The nanobody covered one face of a bacterial cold-shock DNA-binding protein, where aromatic side chains project from the β-strands and lysine-bearing loops line the rim. All structures and binding effects described here were model predictions, and experiments might show otherwise.

Target sequence: MMQGKVKWFNNDKGYGFIEYDKLSDIFVHYSAIIKDGYKTLNEGAIVDFKLIETSKGLQAIDVVEQEMTTIK

Starting nanobody: QVQLVESGGGLVQAGGSLRLSCAASGRTLLINEMGWFRQAQGKEREFVATIIILVGETYYTNSVKGRFTISRDDATNTVYLQMNSLKPEDTAIYYCAASHRAGSIEEMEEEDVNYWGQGTQVTVSS

Structure prediction before any mutation:
Amino acid sequence: MMQGKVKWFNNDKGYGFIEYDKLSDIFVHYSAIIKDGYKTLNEGAIVDFKLIETSKGLQAIDVVEQEMTTIK
Amino acid sequence: QVQLVESGGGLVQAGGSLRLSCAASGRTLLINEMGWFRQAQGKEREFVATIIILVGETYYTNSVKGRFTISRDDATNTVYLQMNSLKPEDTAIYYCAASHRAGSIEEMEEEDVNYWGQGTQVTVSS
């Protein structure tokens, strides 16, 4: 189980990218999001995910959005 | 550790067509986007088109929409740029680009490009 930050998510197209480190972003399709209702991610949200390898590249699955970080 | 090799440039009359190819080899697993930039003499290199590898979605700069089509052959790791209805202002060196990042929703950012091809000249005469 890995953790990253949502870089952007295109609601109209149903995909986006998670910033895992400074060098590479991880693709996420809406179908991999574990969420009730409309499957989308908020830009800047922290997510937990699993990484899988496909013939086309790496992507995130079992993507769970964490609650927003509380600032004191 | 990724090599990009372009081909297909040349001289063509206005209104004509060309198809550029960019073959990718090496460690391509982390490539999220492939695309094309171009640089006309005396100008900065500009974004032309990109394809998101995992979904095949494509994005274009406004000046080429409806005329250029980017596509990819997954079996050969080759990206194509079909350029139709060419205009003299399309004259430039065209560069294939590949990135491990996805900095913008509808554009590949030059600062995010990890690998560049050698460039191929496209010249459109009136």
């Amino acid at each position: 189980m890995m953790q990253g930050k949502v870089k952007w998510f295109n609601n109209d197209k149903g995909y986006g990218f998670i910033e895992y480190d400074k060098l590479s972003d991880i693709f996420v399709h809406y179908s991999a999001i574990i969420k009730d209702g409309y499957k989308t991610l908020n830009e800047g949200a922290i997510v937990d995910f699993k990484l899988i390898e496909t013939s086309k590249g790496l992507q995130a699955i079992d993507v769970v959005e964490q609650e927003m970080t509380t600032i004191k | 550790q990724v090599q990009l090799v372009e081909s297909g440039g040349g001289l063509v009359q206005a209104g004509g067509s060309l198809r550029l190819s960019c073959a990718a080899s090496g460690r391509t697993l982390l490539i999220n986007e492939m695309g094309w930039f171009r640089q006309a003499q005396g100008k900065e290199r500009e974004f032309v088109a990109t394809i998101i590898i995992l979904v095949g979605e494509t994005y274009y700069t406004n000046s080429v929409k409806g005329r250029f089509t980017i596509s990819r052959d997954d079996a050969t790791n080759t990206v194509y740029l079909q350029m139709n209805s060419l205009k003299p202002e399309d004259t430039a060196i065209y560069y294939c680009a590949a990135s491990h990042r996805a900095g913008s929703i509808e554009e590949m950012e030059e600062e995010d490009v990890n690998y560049w091809g050698q460039g191929t000249q496209v010249t459109v005469s009136s």

Residues are numbered sequentially along each chain, not by an antibody scheme. In the starting model, CDR1 reached target F17, D25 and the region around L58, while CDR2 lay across target Y15, F17 and F27. CDR3 ran alongside target S24 and D25 and extended to W8 and N10. Each variant was made from, and compared with, the best design up to that point, called the parent sequence.

## Variant 1: L29E+L54M

Binder L29 rested against target E53, G57 and L58, and binder L54 against target F27, K56 and G57. Replacing both was predicted to be neutral. M54 kept the contacts of the leucine, and E29 still touched target E53 and L58 despite bringing two negative charges together. Solvent at the interface edge may have softened that repulsion.

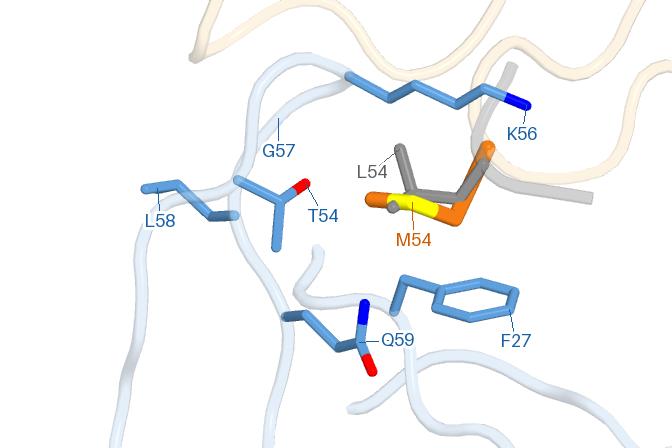
L54M near target F27, K56 and G57, with the old side chain in gray, the new one in orange and target residues in blue. Dashes in these pictures mark polar contacts in a single prediction; the description keeps to bonds found in a majority of the models.

## Variant 2: N32Y+I52L

Binder N32 touched target F17 and hydrogen-bonded to the backbone of D25, while binder I52 lay against target Y15 and F17. Predicted affinity was much lower with these replacements. The complex could not be modelled with confidence, so no new contacts could be assigned. Tyrosine may have been too bulky for the site, but its effect was not separated from that of I52L.

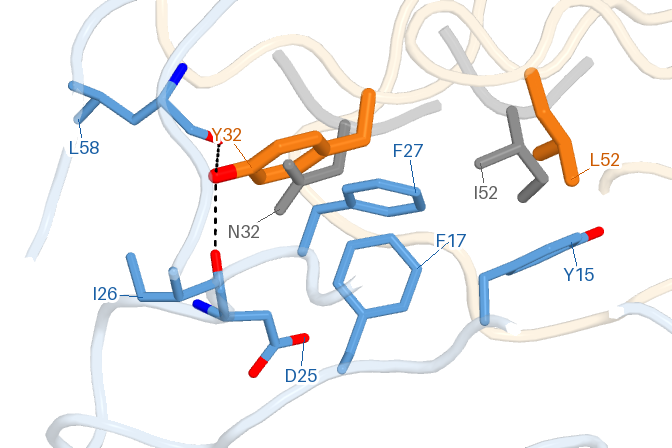
N32Y+I52L with target Y15, F17, D25 and F27.

## Variant 3: L54P

Proline replaced the CDR2 leucine that contacted target F27, K56 and G57. Predicted affinity was essentially unchanged. P54 touched only target F27, while binder I53 met target K56 and binder L29 gained a backbone hydrogen bond to target L58. The full reach of leucine thus appeared dispensable.

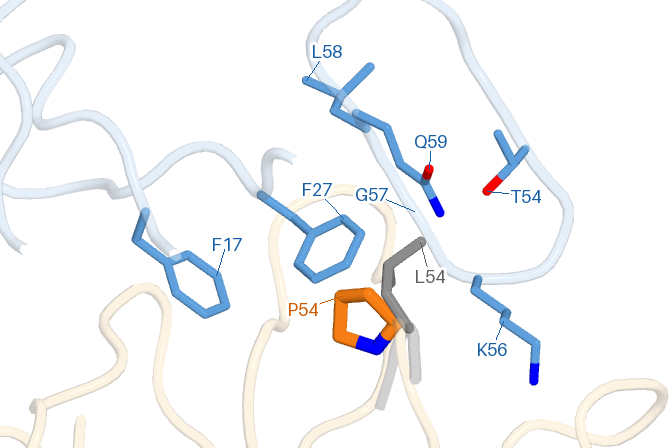
L54P beside target F27, K56 and G57.

## Variant 4: R101M+A102Y

Binder R101 touched target D25, hydrogen-bonded to the K22 backbone and lay near the like-charged K7. Binder A102 contacted target W8 and F17 and made backbone hydrogen bonds with W8 and D25. This variant was expected to be a much weaker binder. M101 retained only the contact with target D25, and Y102 exchanged the hydrogen bond to target W8 for one to K7. Binder I52 also lost target F17, suggesting crowding by the tyrosine, although either replacement could have contributed.

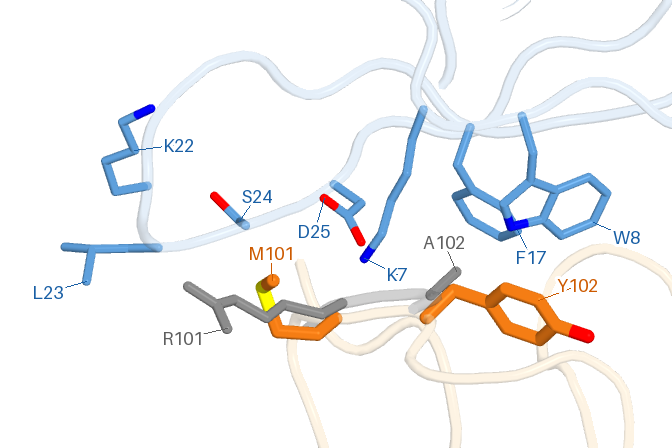
R101M+A102Y among target K7, W8, F17, K22 and D25.

## Variant 5: A102L

Binder A102, seated against target W8 and F17, was here replaced alone. Leucine was predicted to be strongly deleterious. Like tyrosine, it still touched both rings but made its backbone hydrogen bonds with target K7 and D25, and binder I52 again lost target F17. A larger side chain probably disturbed the close fit that alanine allowed, which could also account for much of the preceding result.

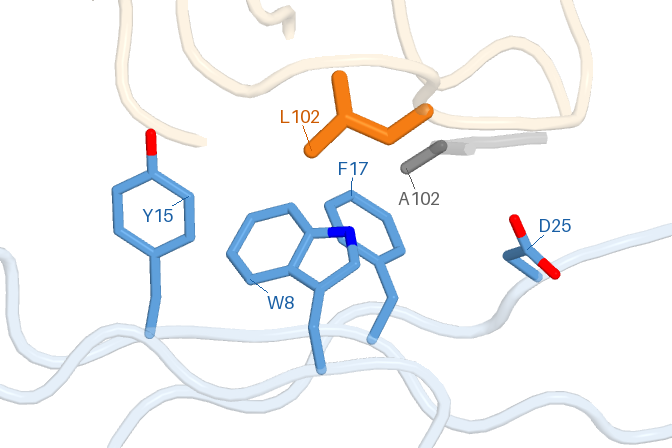
A102L next to target W8, F17 and D25.

## Variant 6: H100L+I105F

Binder H100 lay against target S24 and paired its backbone with that of D25, and binder I105 touched target W8 and N10. Together the replacements were predicted to be neutral. L100 preserved both interactions of the histidine. F105 additionally reached target K13, but the wider coverage brought no evident net advantage.

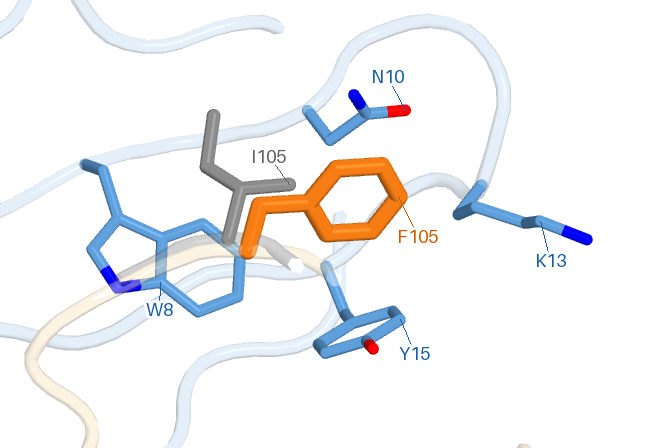
I105F with target W8, N10 and K13.

## Variant 7: H100N

Asparagine replaced the same histidine beside target S24 and D25. The variant was expected to bind about as well as the parent sequence. N100 kept the side-chain contact and the backbone pairing. Because that hydrogen bond involved only main-chain atoms, it could plausibly survive with either a polar or a nonpolar residue.

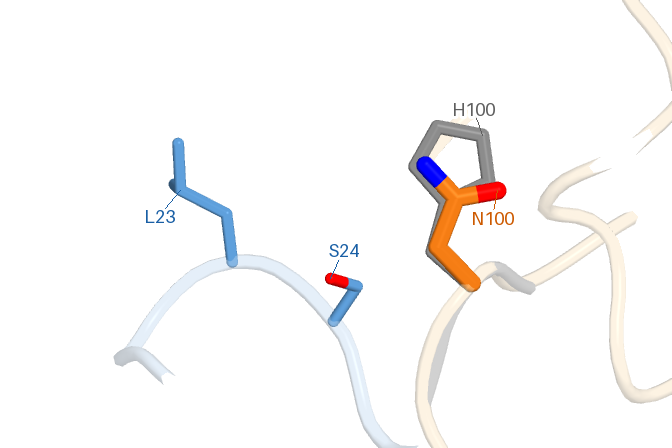
H100N beside target L23 and S24.

## Variant 8: S104N

Binder S104 in CDR3 only grazed target W8. Its replacement with asparagine was predicted to be beneficial. N104 settled against target W8 and N10 and hydrogen-bonded to N10, probably because its amide spanned a gap too wide for serine. Among other shifts, binder I52 gained contact with target W8 as binder I105 lost it, and binder A102 added a backbone hydrogen bond to target K7. S104N was carried forward in the parent sequence.

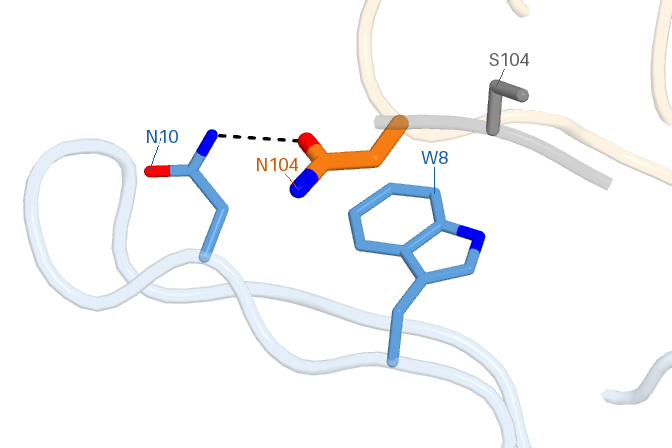
S104N with target W8 and N10.

## Variant 9: I31V+N32F

Binder I31 had marginal contact with target K56, whereas binder N32 touched target F17 and bonded to the D25 backbone. Replacing the pair lowered predicted affinity sharply. V31 made no consistent contact, and F32 lay against target F17 and D25 without the hydrogen bond. Binder I52 also lost target W8 and F17. The missing amide and added bulk at position 32 were the likelier cause, although I31V was not tested alone.

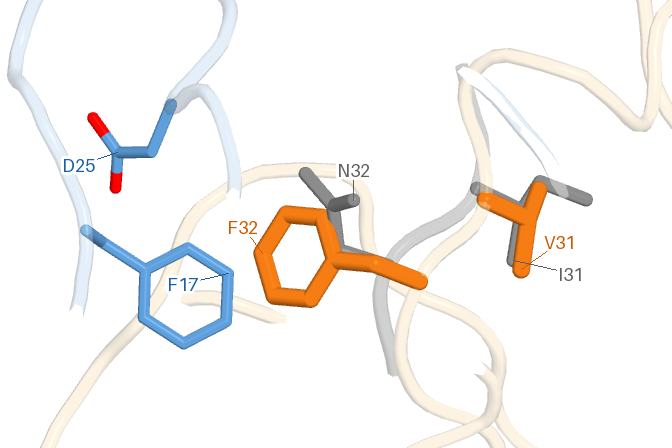
I31V+N32F near target F17 and D25.

## Variant 10: N32M+G103I

Binder N32, the partner of target F17 and D25, was replaced together with binder G103, which skimmed target W8. The combination was predicted to be highly deleterious. M32 kept only the contact with target F17, I103 still scarcely reached target W8, and binder N104 lost its hydrogen bond to target N10. Removal of the amide, reduced loop flexibility without glycine, or both could have been responsible.

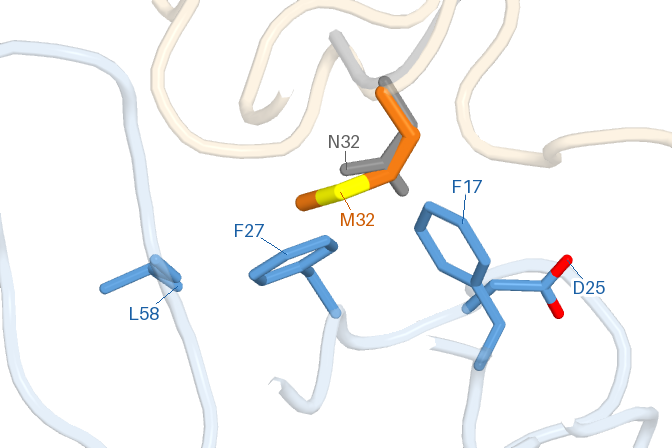
N32M with target F17, D25 and F27.

## Variant 11: L29F+N104R

Binder L29 contacted target E53, G57 and L58, and binder N104 engaged target W8 and N10. This variant was expected to be a weaker binder. F29 no longer touched target G57. R104 stayed against target W8 and formed a salt bridge with E43 but left N10. An exposed ion pair may have been a poor substitute for the amide's hydrogen bond, though L29F could have shared the cost.

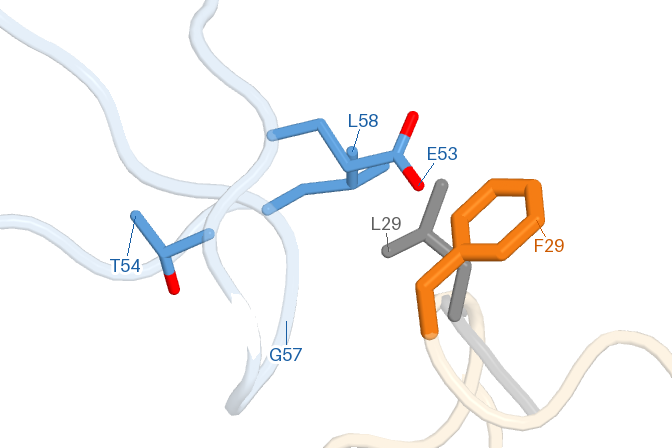
L29F beside target E53, G57 and L58.

## Variant 12: H100Y

Tyrosine replaced binder H100, which lay along target S24 and D25. Predicted affinity was lower. Y100 retained both local interactions, but binder R101 lost contact with target D25, binder A102 its hydrogen bond to target K7, and binder I52 its contact with target W8. Since leucine and asparagine had been tolerated in the earlier parent sequence, the larger ring may have displaced the loop.

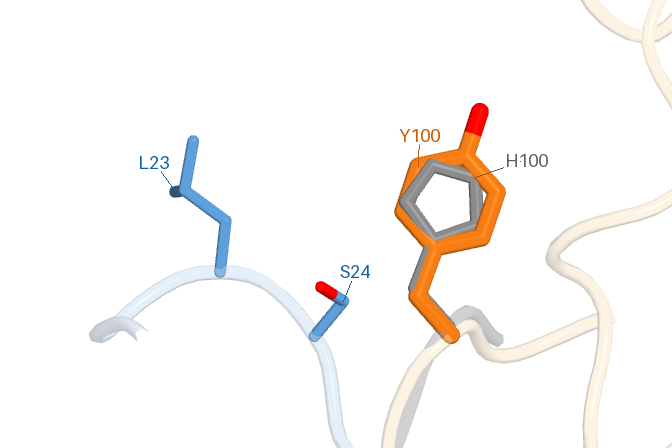
H100Y next to target L23 and S24.

## Variant 13: L30I+N104G

Binder L30 rested on target L58, while binder N104 touched target W8 and hydrogen-bonded to N10. A large drop in predicted affinity followed their replacement. I30 and G104 kept only glancing contacts with target L58 and W8, respectively, and binder L29 also lost target L58. Packing thus seemed to loosen at both ends of the interface, and neither replacement could be singled out.

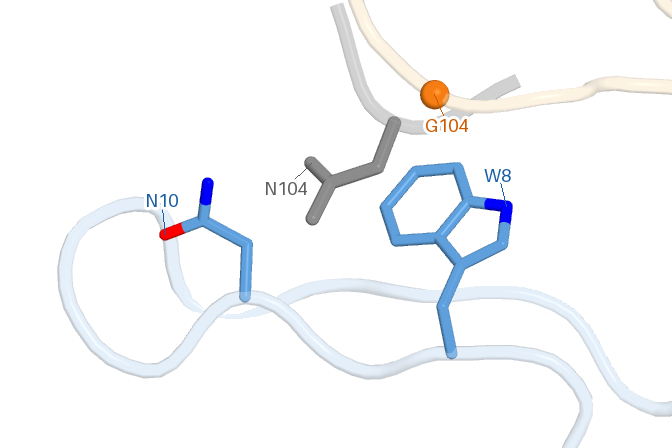
N104G with target W8 and N10.

## Variant 14: L30Y

Binder L30, in contact with target L58, was changed alone. Tyrosine was predicted to be deleterious. Y30 still touched target L58, so the local contacts did not explain the result. Distant losses, including the hydrogen bond between binder N104 and target N10, suggested a small shift in how the nanobody sat.

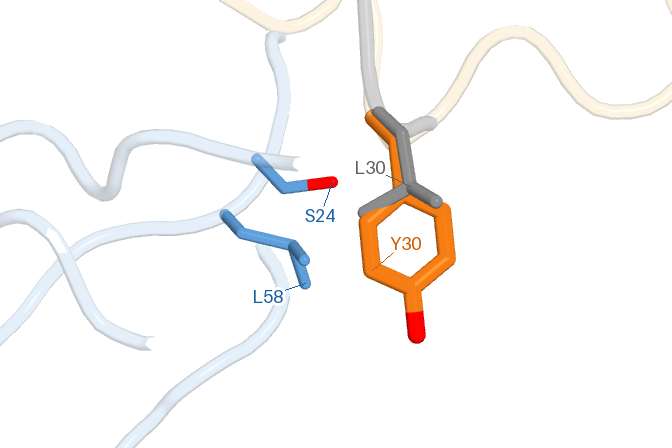
L30Y near target S24 and L58.

## Variant 15: N32D+G103D

Aspartate replaced both binder N32, which met target F17 and the D25 backbone, and binder G103, at the fringe of target W8. The result was expected to be a weaker binder. D32 lost the hydrogen bond and placed a negative charge beside target D25, while D103 formed a salt bridge with target K7. Unlike an amide, a carboxylate cannot donate a hydrogen bond, and this loss, together with repulsion, probably outweighed the new ion pair.

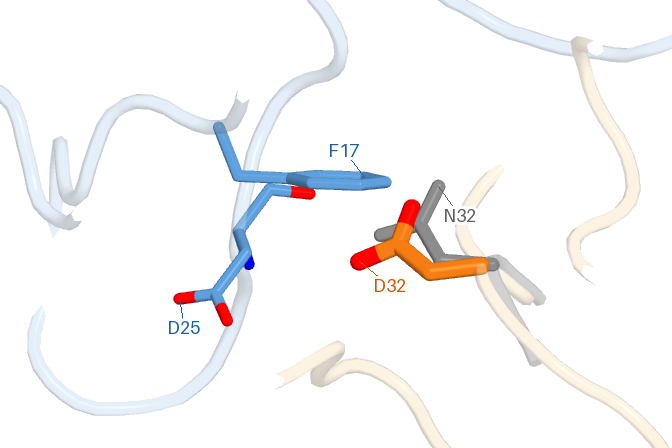
N32D beside target F17 and D25.

## Variant 16: L54A+R101K

In the parent sequence, binder L54 touched target F27, K56 and Q59. Binder R101 engaged target K22 and D25 while lying close to the positive K7. Predicted affinity was higher with the two replacements. A54 kept the contact with target F27. K101 preserved the interactions with target K22 and D25, added L23 and was no longer near K7. Better fit and reduced repulsion may have helped, but the proximity to K7 had also disappeared in variant 6 without benefit, and neither replacement was tested alone. Both were carried forward.

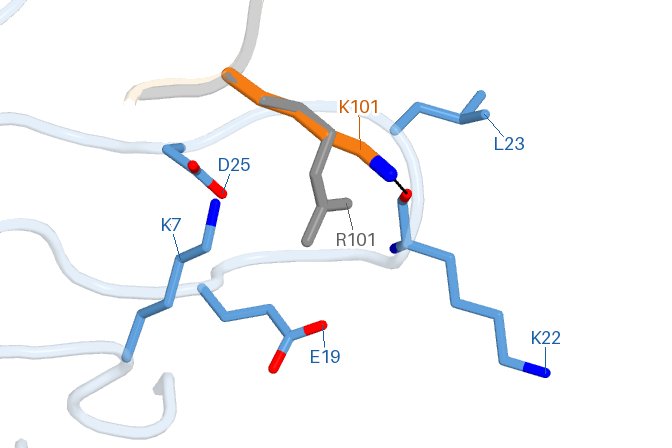
R101K among target K7, K22, L23 and D25.

## Variant 17: I53V

Binder I53 in CDR2 only brushed target K56. Shortening it to valine was predicted to be neutral. V53 made the same slight contact and the rest of the interface was unchanged, consistent with a minor role for the lost methyl group.

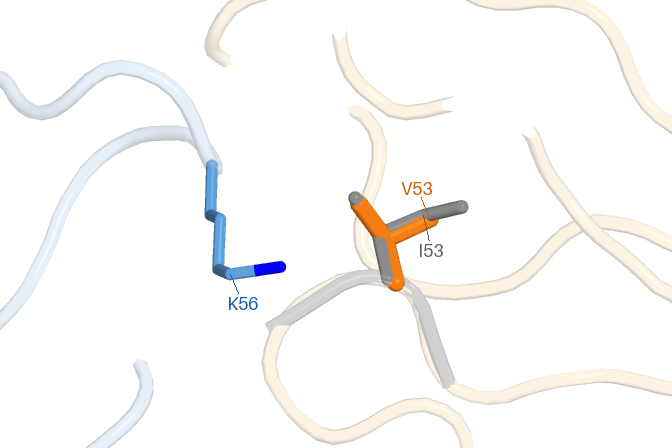
I53V near target K56.

## Variant 18: A102R+N104W

Binder A102 touched target F17 and made backbone hydrogen bonds with K7, W8 and D25, while binder N104 lay on target W8 and bonded to N10. Enlarging both residues was predicted to be deleterious. R102 lost the hydrogen bond to target K7, and W104 stayed on target W8 without the bond to N10. Binder E57 gained contacts with target K13 and Y15, apparently too little to compensate. Either replacement could have caused the decline.

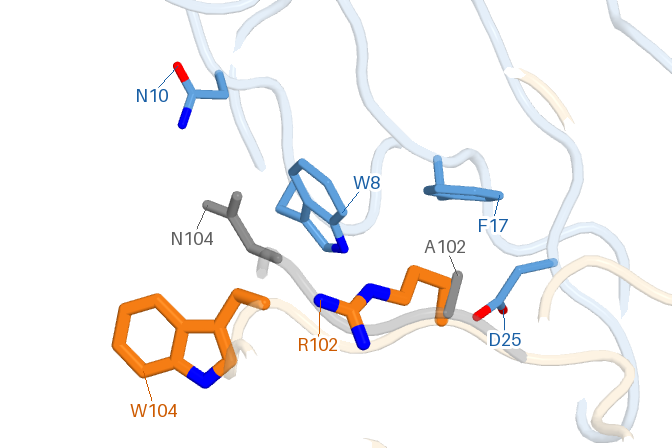
A102R+N104W with target W8, N10, F17 and D25.

## Final design and target preferences

The best design was variant 16, which carried L54A+R101K+S104N relative to the starting nanobody. It was expected to be a much stronger binder than that starting point, and its interface was modelled with confidence.

Final sequence: QVQLVESGGGLVQAGGSLRLSCAASGRTLLINEMGWFRQAQGKEREFVATIIIAVGETYYTNSVKGRFTISRDDATNTVYLQMNSLKPEDTAIYYCAASHKAGNIEEMEEEDVNYWGQGTQVTVSS

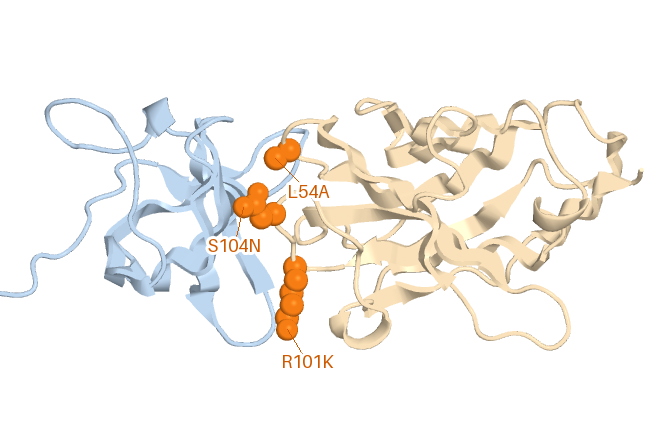
The final complex, with the target in pale blue, the binder in pale orange and the side chains of L54A+R101K+S104N as orange spheres.

The predictions favored a binder that covered the target's hydrophobic surface with aliphatic side chains of modest size. Binder I52, A54 and V55 lay over target W8, Y15, F17 and F27, and leucines at binder positions 29 and 30 met target L58. Binder position 54 accepted several nonpolar residues, and position 53 accepted valine. At the rim, binder E57 and framework D74 formed salt bridges with target K13 and K56, although neither was varied.

Around this packing, the models favored hydrogen bonds made by closely fitting residues. On the binder, these were asparagine at position 32 for the target D25 backbone, asparagine at 104 for target N10, and alanine at 102, where the main chain approached target K7, W8 and D25. A medium-sized residue suited binder position 100, and lysine at 101 was favored in combination with A54. The predictions argued against bulk at binder position 102 and tyrosine at 30 or 100. On the evidence of paired replacements only, they also argued against giving up either asparagine, even when the variant gained a salt bridge.